Researcher: The target is a MerR-family DNA-binding transcriptional regulator from Desulfovibrionaceae, possibly just one domain of it.

Target sequence: MSRTYRIGQVARKLDVNTSVLRYWETEFPQIHPIRTRSGQRLYTEEHIKTLRMIQYLVYDEGLTIEGARKRLRERSQLQPIKEKIDAEQSAHVQTRALKLQIIDELLDMKRILEGKK

Starting antibody Fv, with the heavy chain (HC) and light chain (LC) each numbered sequentially: VH: EVQLVESGGGLVQPGGSLRLSCAASGFTLSNHWVHWVRQAPGKGLEWVASINTRYGSTYYADSVKGRFTISADTSKNTAYLQMNSLRAEDTAVYYCARLLPGEEPHGYNVLAYWGQGTLVTVSS VL: DIQMTQSPSSLSASVGDRVTITCRASQSIDDRLAWYQQKPGKAPKLLIYSAKYLASGVPSRFSGSRSGTDFTLTISSLQPEDFATYYCQQGVSPRTPWTFGQGTKVEIK

Here is the predicted structure of the unmutated complex.
């Protein structure tokens, strides 16, 4: 079984309240979390990818719930969205790496300046 | 508690520049839309600009395009409005504001949290 | 651009009156309409979002409704703290300009 996530973990990953995730489950038939025997929701990585697309369509692109449902049914429309989300994630990682590199260079300069004494 | 605090307003001559700041506390600015809305003295509200801090996308009212630049520094939890080539009609109280949408199922494109505003006066 | 025509521009009312303010969109905005209250020298305060939902802490005497592109804010029994200016706002898309109605000033009679 691939890794699964509880609703609270997914809410933190997407920075939304759990009530928003429960509402999207009622509005988007593509979201069917796995249920434990106690009725708790378990989300897969594929569920999280779909939820990120919903987040982008509704909050970033500004579609209605109905418009977002239509977009998700049209497979040819999903690739540009996936590319946008993936590019943002790659740029965020790359920006962090650049910040760490700059900090290292500044620390090296400080060490050199202090060592001259 | 969610707070937004604007600063950087003041008196400036036409053609001048100012940079407004919107310092956020009680939440992380990352993954939020931030908006600037202005109100000229005795007048109504006018939307100015927005930024999506998750994707870096920016949007502007036609009245300010090419003159104003919205940005955010998530490491400082602060959004900015750089205002260049200022005109008398830019005189207003400038508010920064944040959306509701991550908190309520039906909260789309509404400004739930507002700062106190900062006054910009453009006058000779 | 989507125009928001708000009426009336001002009204006078007494404590206890029922007050109705309307806002008309120049084209469909679905339910993406918010109502704000603003008192002199203060920032606007969200009252109603998505046409009909009360924001947290807003008294139940406030309500919102929609019929097509016509939107209504109602105060069922006006209280002294309700004398203010009210604005509607369309937010149909986060990627296009938002527009506000011109405001309705509610004054004590």
């Amino acid at each position: 079984m691939s890794r699964t996530y509880r609703i609270g973990q997914v809410a933190r990953k997407l920075d939304v309240n759990t009530s928003v995730l429960r509402y999207w489950e009622t509005e988007f038939p593509q979201i069917h979390p796995i249920r434990t025997r106690s009725g708790q929701r378990l989300y897969t990585e594929e569920h999280i990818k779909t939820l990120r697309m919903i987040q982008y369509l509704v909050y970033d692109e500004g579609l209605t719930i109905e418009g977002a449902r239509k977009r998700l049914r049209e497979r040819s429309q999903l690739q540009p969205i996936k590319e946008k989300i993936d590019a943002e994630q790659s740029a965020h990682v790359q920006t962090r790496a650049l910040k760490l590199q700059i900090i290292d260079e500044l620390l090296d300069m400080k060490r050199i300046l202090e060592g001259k004494k | 508690e969610v707070q937004l605090v604007e600063s950087g307003g003041g008196l400036v001559q036409p053609g001048g520049s100012l940079r407004l700041s919107c310092a956020a506390s009680g939440f992380t600015l990352s993954n939020h839309w931030v908006h600037w809305v202005r109100q000229a003295p005795g007048k109504g509200l006018e939307w100015v600009a927005s930024i999506n801090t998750r994707y870096g996308s920016t949007y502007y009212a036609d009245s300010v395009k090419g003159r104003f630049t919205i940005s955010a520094d998530t490491s400082k939890n602060t959004a900015y409005l750089q205002m260049n080539s200022l005109r008398a009609e830019d005189t207003a109280v400038y508010y920064c504001a944040r959306l509701l949408p991550g908190e309520e199922p039906h909260g789309y494109n509404v400004l739930a949290y507002w700062g106190q505003g900062t006054l910009v006066t453009v006058s000779s | 651009d989507i125009q928001m025509t708000q009426s009336p521009s001002s009204l006078s009312a007494s404590v206890g009156d029922r007050v109705t303010i309307t806002c008309r969109a120049s084209q469909s905005i679905d339910d993406r309409l918010a109502w704000y209250q603003q008192k002199p020298g203060k920032a606007p305060k969200l009252l109603i979002y998505s046409a009909k939902y009360l924001a947290s802490g807003v008294p139940s005497r406030f309500s919102g409704s929609r019929s097509g592109t016509d939107f209504t804010l109602t105060i069922s029994s006006l209280q002294p703290e309700d004398f203010a200016t009210y604005y509607c706002q369309q937010g149909v898309s986060p990627r296009t300009p938002w527009t506000f109605g011109q405001g309705t000033k509610v004054e004590i009679k």

Modeller: Every structure and binding outcome here comes from computation rather than experiment.

Researcher: The first step is HC R54→L in CDR-H2, where the arginine rests against target E88. Claim: the variant is predicted to bind better than the starting design, our incumbent. Agree or disagree?

Modeller: Disagree; it is predicted to bind worse, and has no reliable pose. Leucine removes a positive charge beside an acidic residue, which probably costs a useful attraction.

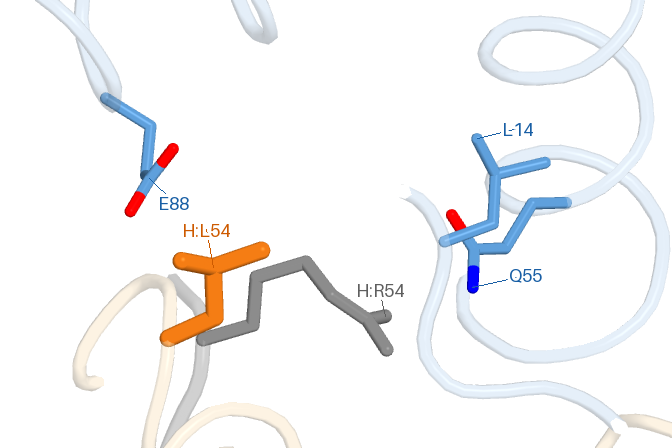
HC R54→L, overlaid on the earlier pose near target L14, Q55 and E88, with the old side chain gray, the new one orange and target residues blue. Only one of the repeated predictions is pictured each time, with dashes for its possible hydrogen bonds; the description keeps to bonds found in a majority of the models.

Researcher: LC S93 in CDR-L3 only grazes target E61. Is predicted binding impaired by S93→G?

Modeller: Yes, impaired, and the placement becomes uncertain. So faint a contact hardly explains that, though glycine may loosen the loop.

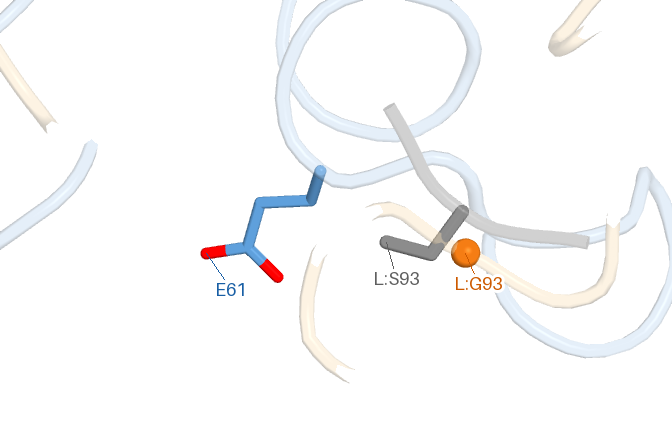
LC S93→G beside target E61.

Researcher: HC G102 in CDR-H3 makes a backbone-to-backbone hydrogen bond with target N17. How does G102→T change predicted affinity?

Modeller: It probably lowers it, and no dependable pose emerges. Such close backbone pairing may leave no room for a side chain, or require a conformation that favors glycine.

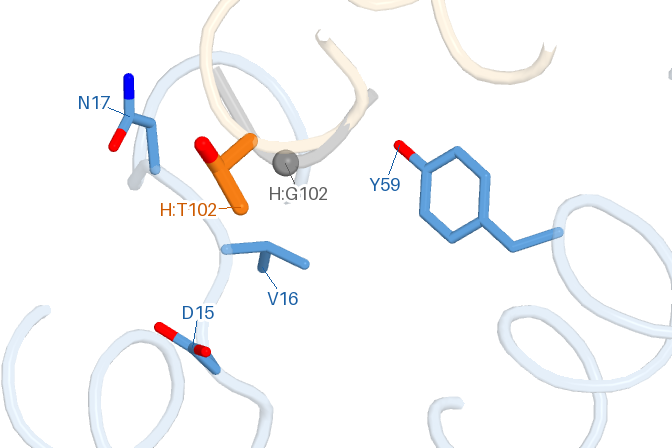
HC G102→T, overlaid on the earlier pose near target D15, V16, N17 and Y59.

Researcher: LC R32 in CDR-L1 hydrogen-bonds to the backbone of target loop residues G62 and L63. Claim: R32→L beats the incumbent in predicted binding. Agree?

Modeller: Disagree; it is predicted to bind worse, with its position unresolved. Exposed backbone carbonyls suit arginine's hydrogen-bond donors, and leucine's side chain presumably leaves them without a partner.

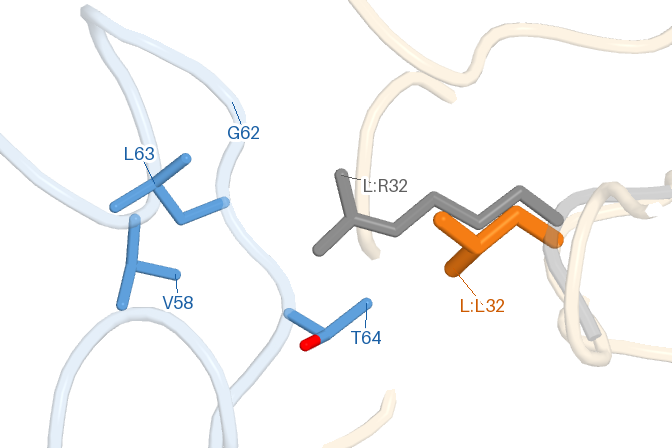
LC R32→L, overlaid on the earlier pose near target G62, L63 and T64.

Researcher: HC G107 in CDR-H3 just brushes target Y59. Is modelled binding impaired by G107→V?

Modeller: Yes, and the model finds no convincing arrangement. The contacts say little about why; branched valine may distort a turn that glycine accommodates.

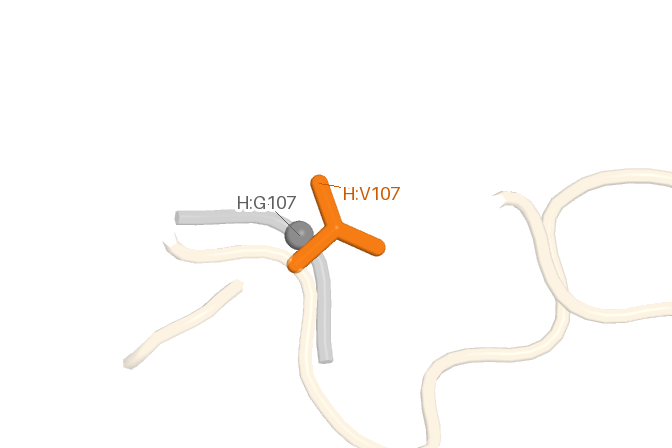
HC G107→V, with no target residue close enough to draw.

Researcher: Its neighbor HC Y108 lies against target V58 and Y59. What does Y108→K do to predicted affinity?

Modeller: It probably lowers it, again without a trustworthy pose. That helical patch is largely hydrophobic, so a broad aromatic ring likely covers it better than a flexible, charged lysine.

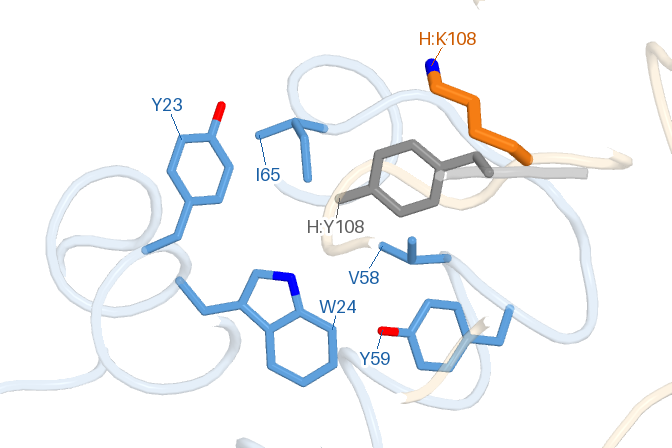
HC Y108→K near target Y23, W24, V58, Y59 and I65.

Researcher: LC P94 in CDR-L3 nestles against target E61 and G62. Claim: the P94→Y variant is a better predicted binder than the incumbent. Agree?

Modeller: Disagree; it is expected to bind worse, and cannot be placed reliably. Tyrosine may be too bulky where this target helix ends, and losing proline may also relax the binder's loop.

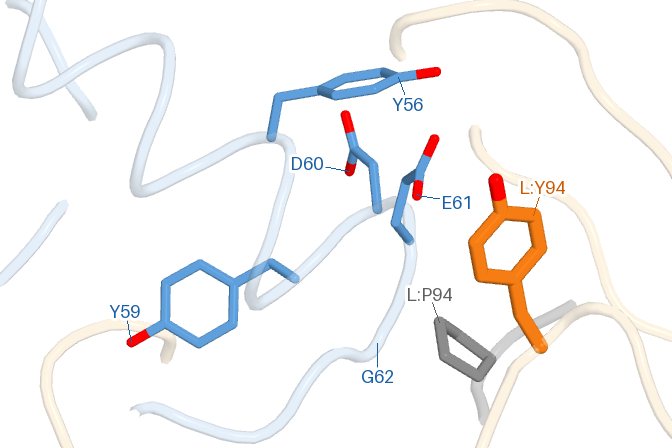
LC P94→Y near target D60, E61 and G62.

Researcher: HC S30 in CDR-H1 makes only glancing contact with target D15. Is predicted binding impaired by S30→R?

Modeller: Not at all; it is enhanced, and this variant becomes the incumbent. R30 forms a salt bridge with target E88, and both hydrogen-bonds to and leans on target H92. HC N31 also gains a hydrogen bond and packing with target D15. Arginine's length and charge probably help by reaching a helix that serine could not.

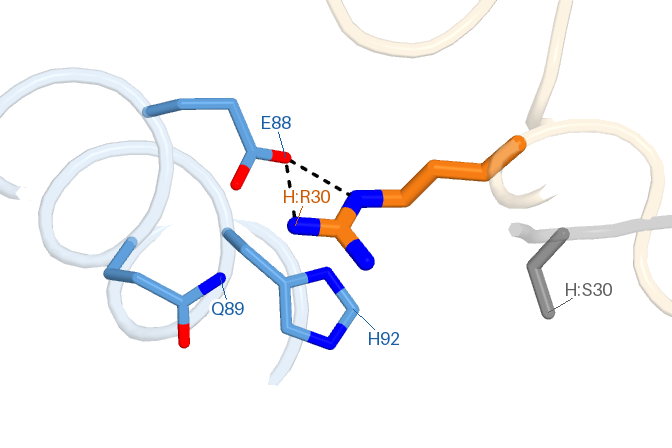
HC S30→R near target E88, Q89 and H92.

Researcher: HC S57 in CDR-H2 has no consistent contact with the target. How does S57→R change predicted affinity?

Modeller: It probably lowers it. R57 gains a hydrogen bond to target Y56, and HC R54 no longer sits near the like-charged target R52, but HC N31 loses its packing against target D15. These mixed changes don't clearly explain the result; an added hydrogen bond need not improve a design.

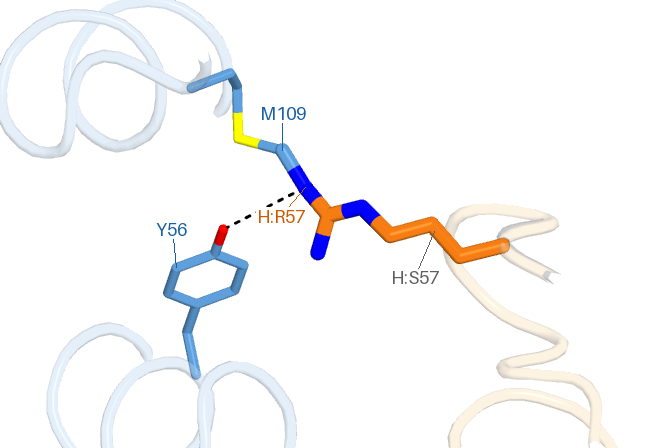
HC S57→R near target Y56 and M109, with the old binder overlaid on the new pose.

Researcher: HC N31 in CDR-H1 hydrogen-bonds to target D15 and sits against it. Claim: N31→R improves on the incumbent's predicted binding. Agree?

Modeller: Disagree; the prediction is about equal, so N31 stays. R31 still touches D15 but lacks the hydrogen bond and comes close to target R52, while HC R30 loses its hydrogen bond to target H92. Any attraction to the aspartate may be offset by these costs.

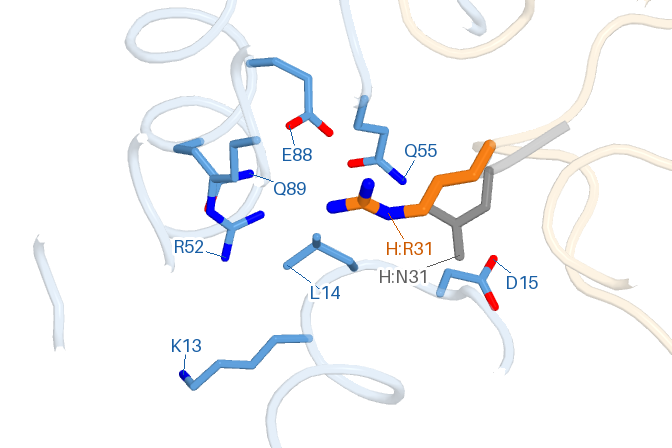
HC N31→R near target D15, R52 and E88.

Researcher: HC T53 in CDR-H2 makes no lasting target contact. Is computed binding impaired by T53→S?

Modeller: No, it is enhanced, and the mutation joins R30 in the incumbent. S53 has no lasting contact either, but HC R54 is no longer close to target R52. Removing a methyl group may let the loop settle and ease that repulsion. This is tentative, since S57→R also separated those charges and fared worse.

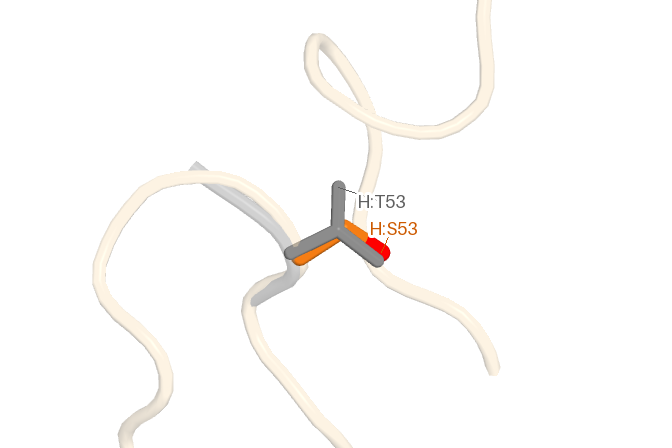
HC T53→S, with no target residue close enough to draw.

Researcher: In this incumbent, the HC G102 backbone hydrogen-bonds to target Y59 as well as N17. How does G102→F change predicted affinity?

Modeller: It probably lowers it sharply, leaving no credible pose. Together with threonine, this suggests that the position needs glycine's small size or backbone freedom.

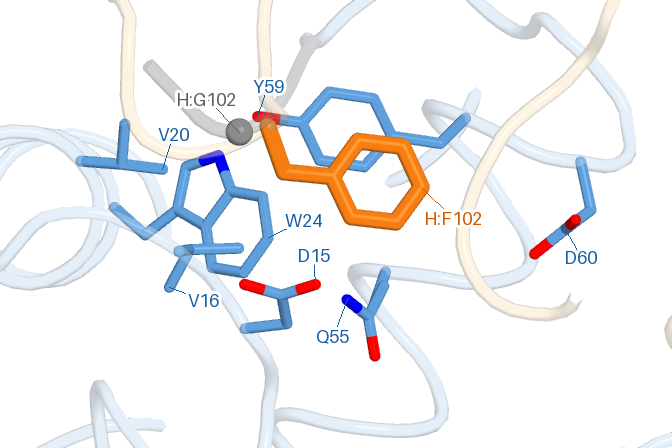
HC G102→F, overlaid on the earlier pose near target V16, V20, W24 and Y59.

Researcher: LC R95 in CDR-L3 hydrogen-bonds to target Y56 and the D60 backbone, and lies along target E61. Claim: R95→S is predicted to outbind the incumbent. Agree?

Modeller: Disagree; it is predicted to bind far worse, with no settled placement. Serine is probably too short to bridge those residues, and it offers no positive charge to this acidic stretch.

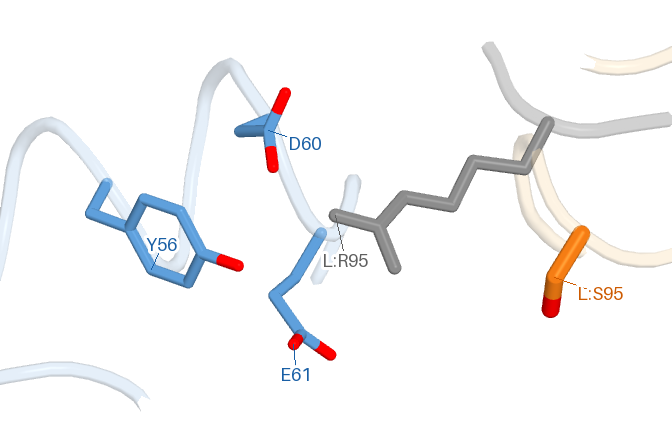
LC R95→S near target Y56, D60 and E61.

Researcher: HC P101 in CDR-H3 presses against target Y59. Is predicted binding impaired by P101→S?

Modeller: Not at all; it is enhanced, and S101 is carried into the incumbent. Serine keeps the Y59 contact and adds no new one, so the contacts don't explain the gain. Releasing proline's constraint may help neighboring HC G102 sit comfortably against the target.

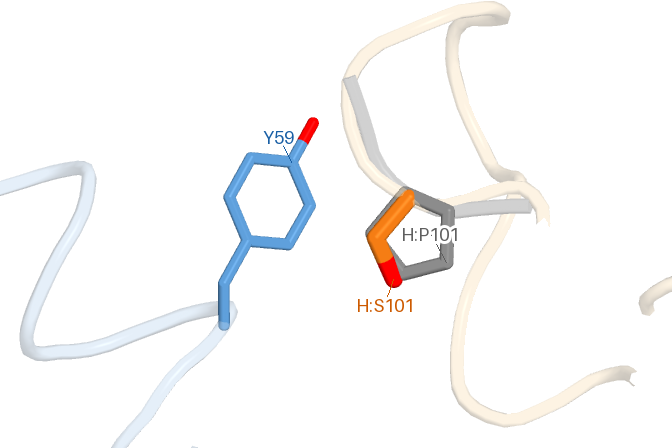
HC P101→S beside target Y59.

Researcher: HC H106 in CDR-H3 rests on target Y23. What does H106→I do to predicted affinity?

Modeller: It probably lowers it a great deal. Isoleucine contacts target V58 and I65 instead, and the loop's other contacts shift. HC E103 loses its backbone hydrogen bond to target N17, HC P105 leaves target S19, and HC Y108 leaves target V58. HC R54 is also near target R52 again. New hydrogen bonds, from HC H32 to target D15 and the HC E104 backbone to target Y59, don't compensate. Isoleucine's preference for aliphatic neighbors may pull the loop out of register.

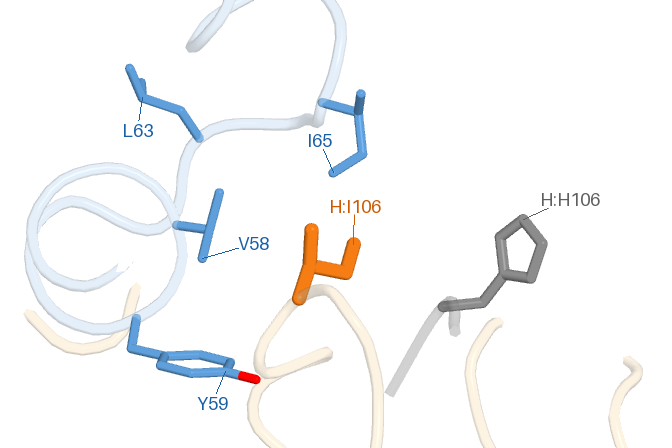
HC H106→I near target V58, Y59, L63 and I65, with the old binder overlaid on the new pose.

Researcher: HC N31 still hydrogen-bonds to and rests against target D15. Claim: the N31→S variant is a better predicted binder than the incumbent. Agree?

Modeller: Disagree; the prediction is about equal, so N31 remains. Serine preserves both the hydrogen bond and the packing. Since arginine also made little difference, this position seems tolerant of polar side chains that stay in touch with D15.

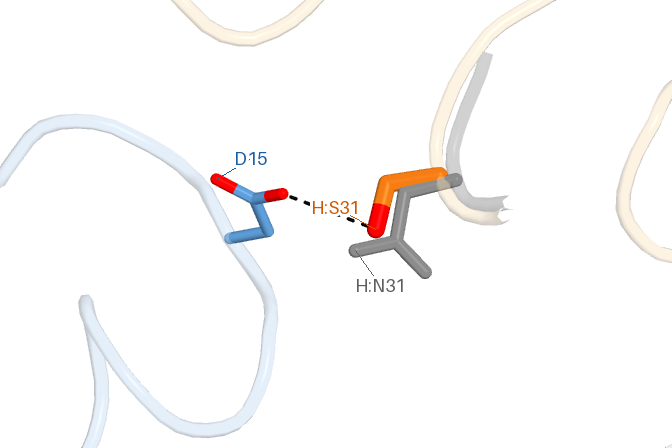
HC N31→S beside target D15.

Researcher: Which design comes out best overall?

Modeller: The one carrying HC S30→R, T53→S and P101→S, with the LC unchanged. It is predicted to bind far better than the start, and its interface is modelled with confidence.

Final sequences: VH: EVQLVESGGGLVQPGGSLRLSCAASGFTLRNHWVHWVRQAPGKGLEWVASINSRYGSTYYADSVKGRFTISADTSKNTAYLQMNSLRAEDTAVYYCARLLSGEEPHGYNVLAYWGQGTLVTVSS VL: DIQMTQSPSSLSASVGDRVTITCRASQSIDDRLAWYQQKPGKAPKLLIYSAKYLASGVPSRFSGSRSGTDFTLTISSLQPEDFATYYCQQGVSPRTPWTFGQGTKVEIK

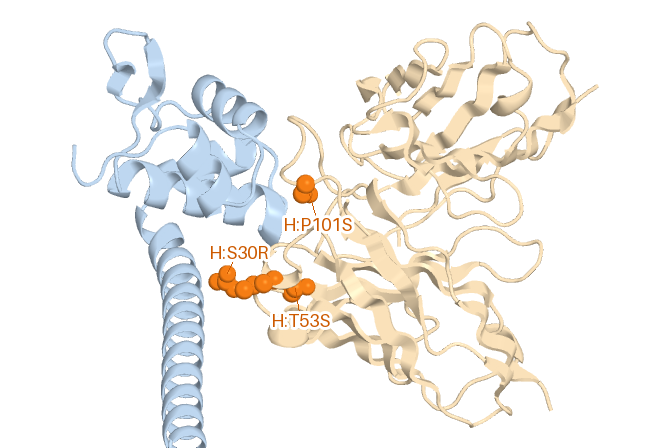
The whole final complex, with the target pale blue, the binder pale orange and the side chains that differ from the start as orange spheres.

Researcher: What does this target want from a binder?

Modeller: The predictions favor arginines facing its acidic residues and exposed backbone. HC R30 and R54 both form salt bridges with target E88, LC R95 spans target Y56, D60 and E61, and LC R32 holds the backbone of target G62 and L63. HC W33, N52 and Y55 also engage the target around Y59 and D60, though no mutation tests them.

In CDR-H3, they favor glycine at HC 102 for backbone pairing with target N17, histidine at 106 against target Y23, and tyrosine at 108 over target V58 and Y59. Serine is preferred at HC 53 and 101, perhaps for loop geometry, while HC 31 accepts several polar residues beside target D15.

They argue against adding side chains at HC G102 or G107, replacing LC S93 with glycine or LC P94 with a bulky ring, and trading interface arginines for uncharged residues. Extra arginine is no general remedy, as HC 31 and 57 show, and hydrophobic contacts are disfavored when they displace CDR-H3 from target N17, S19 and Y23.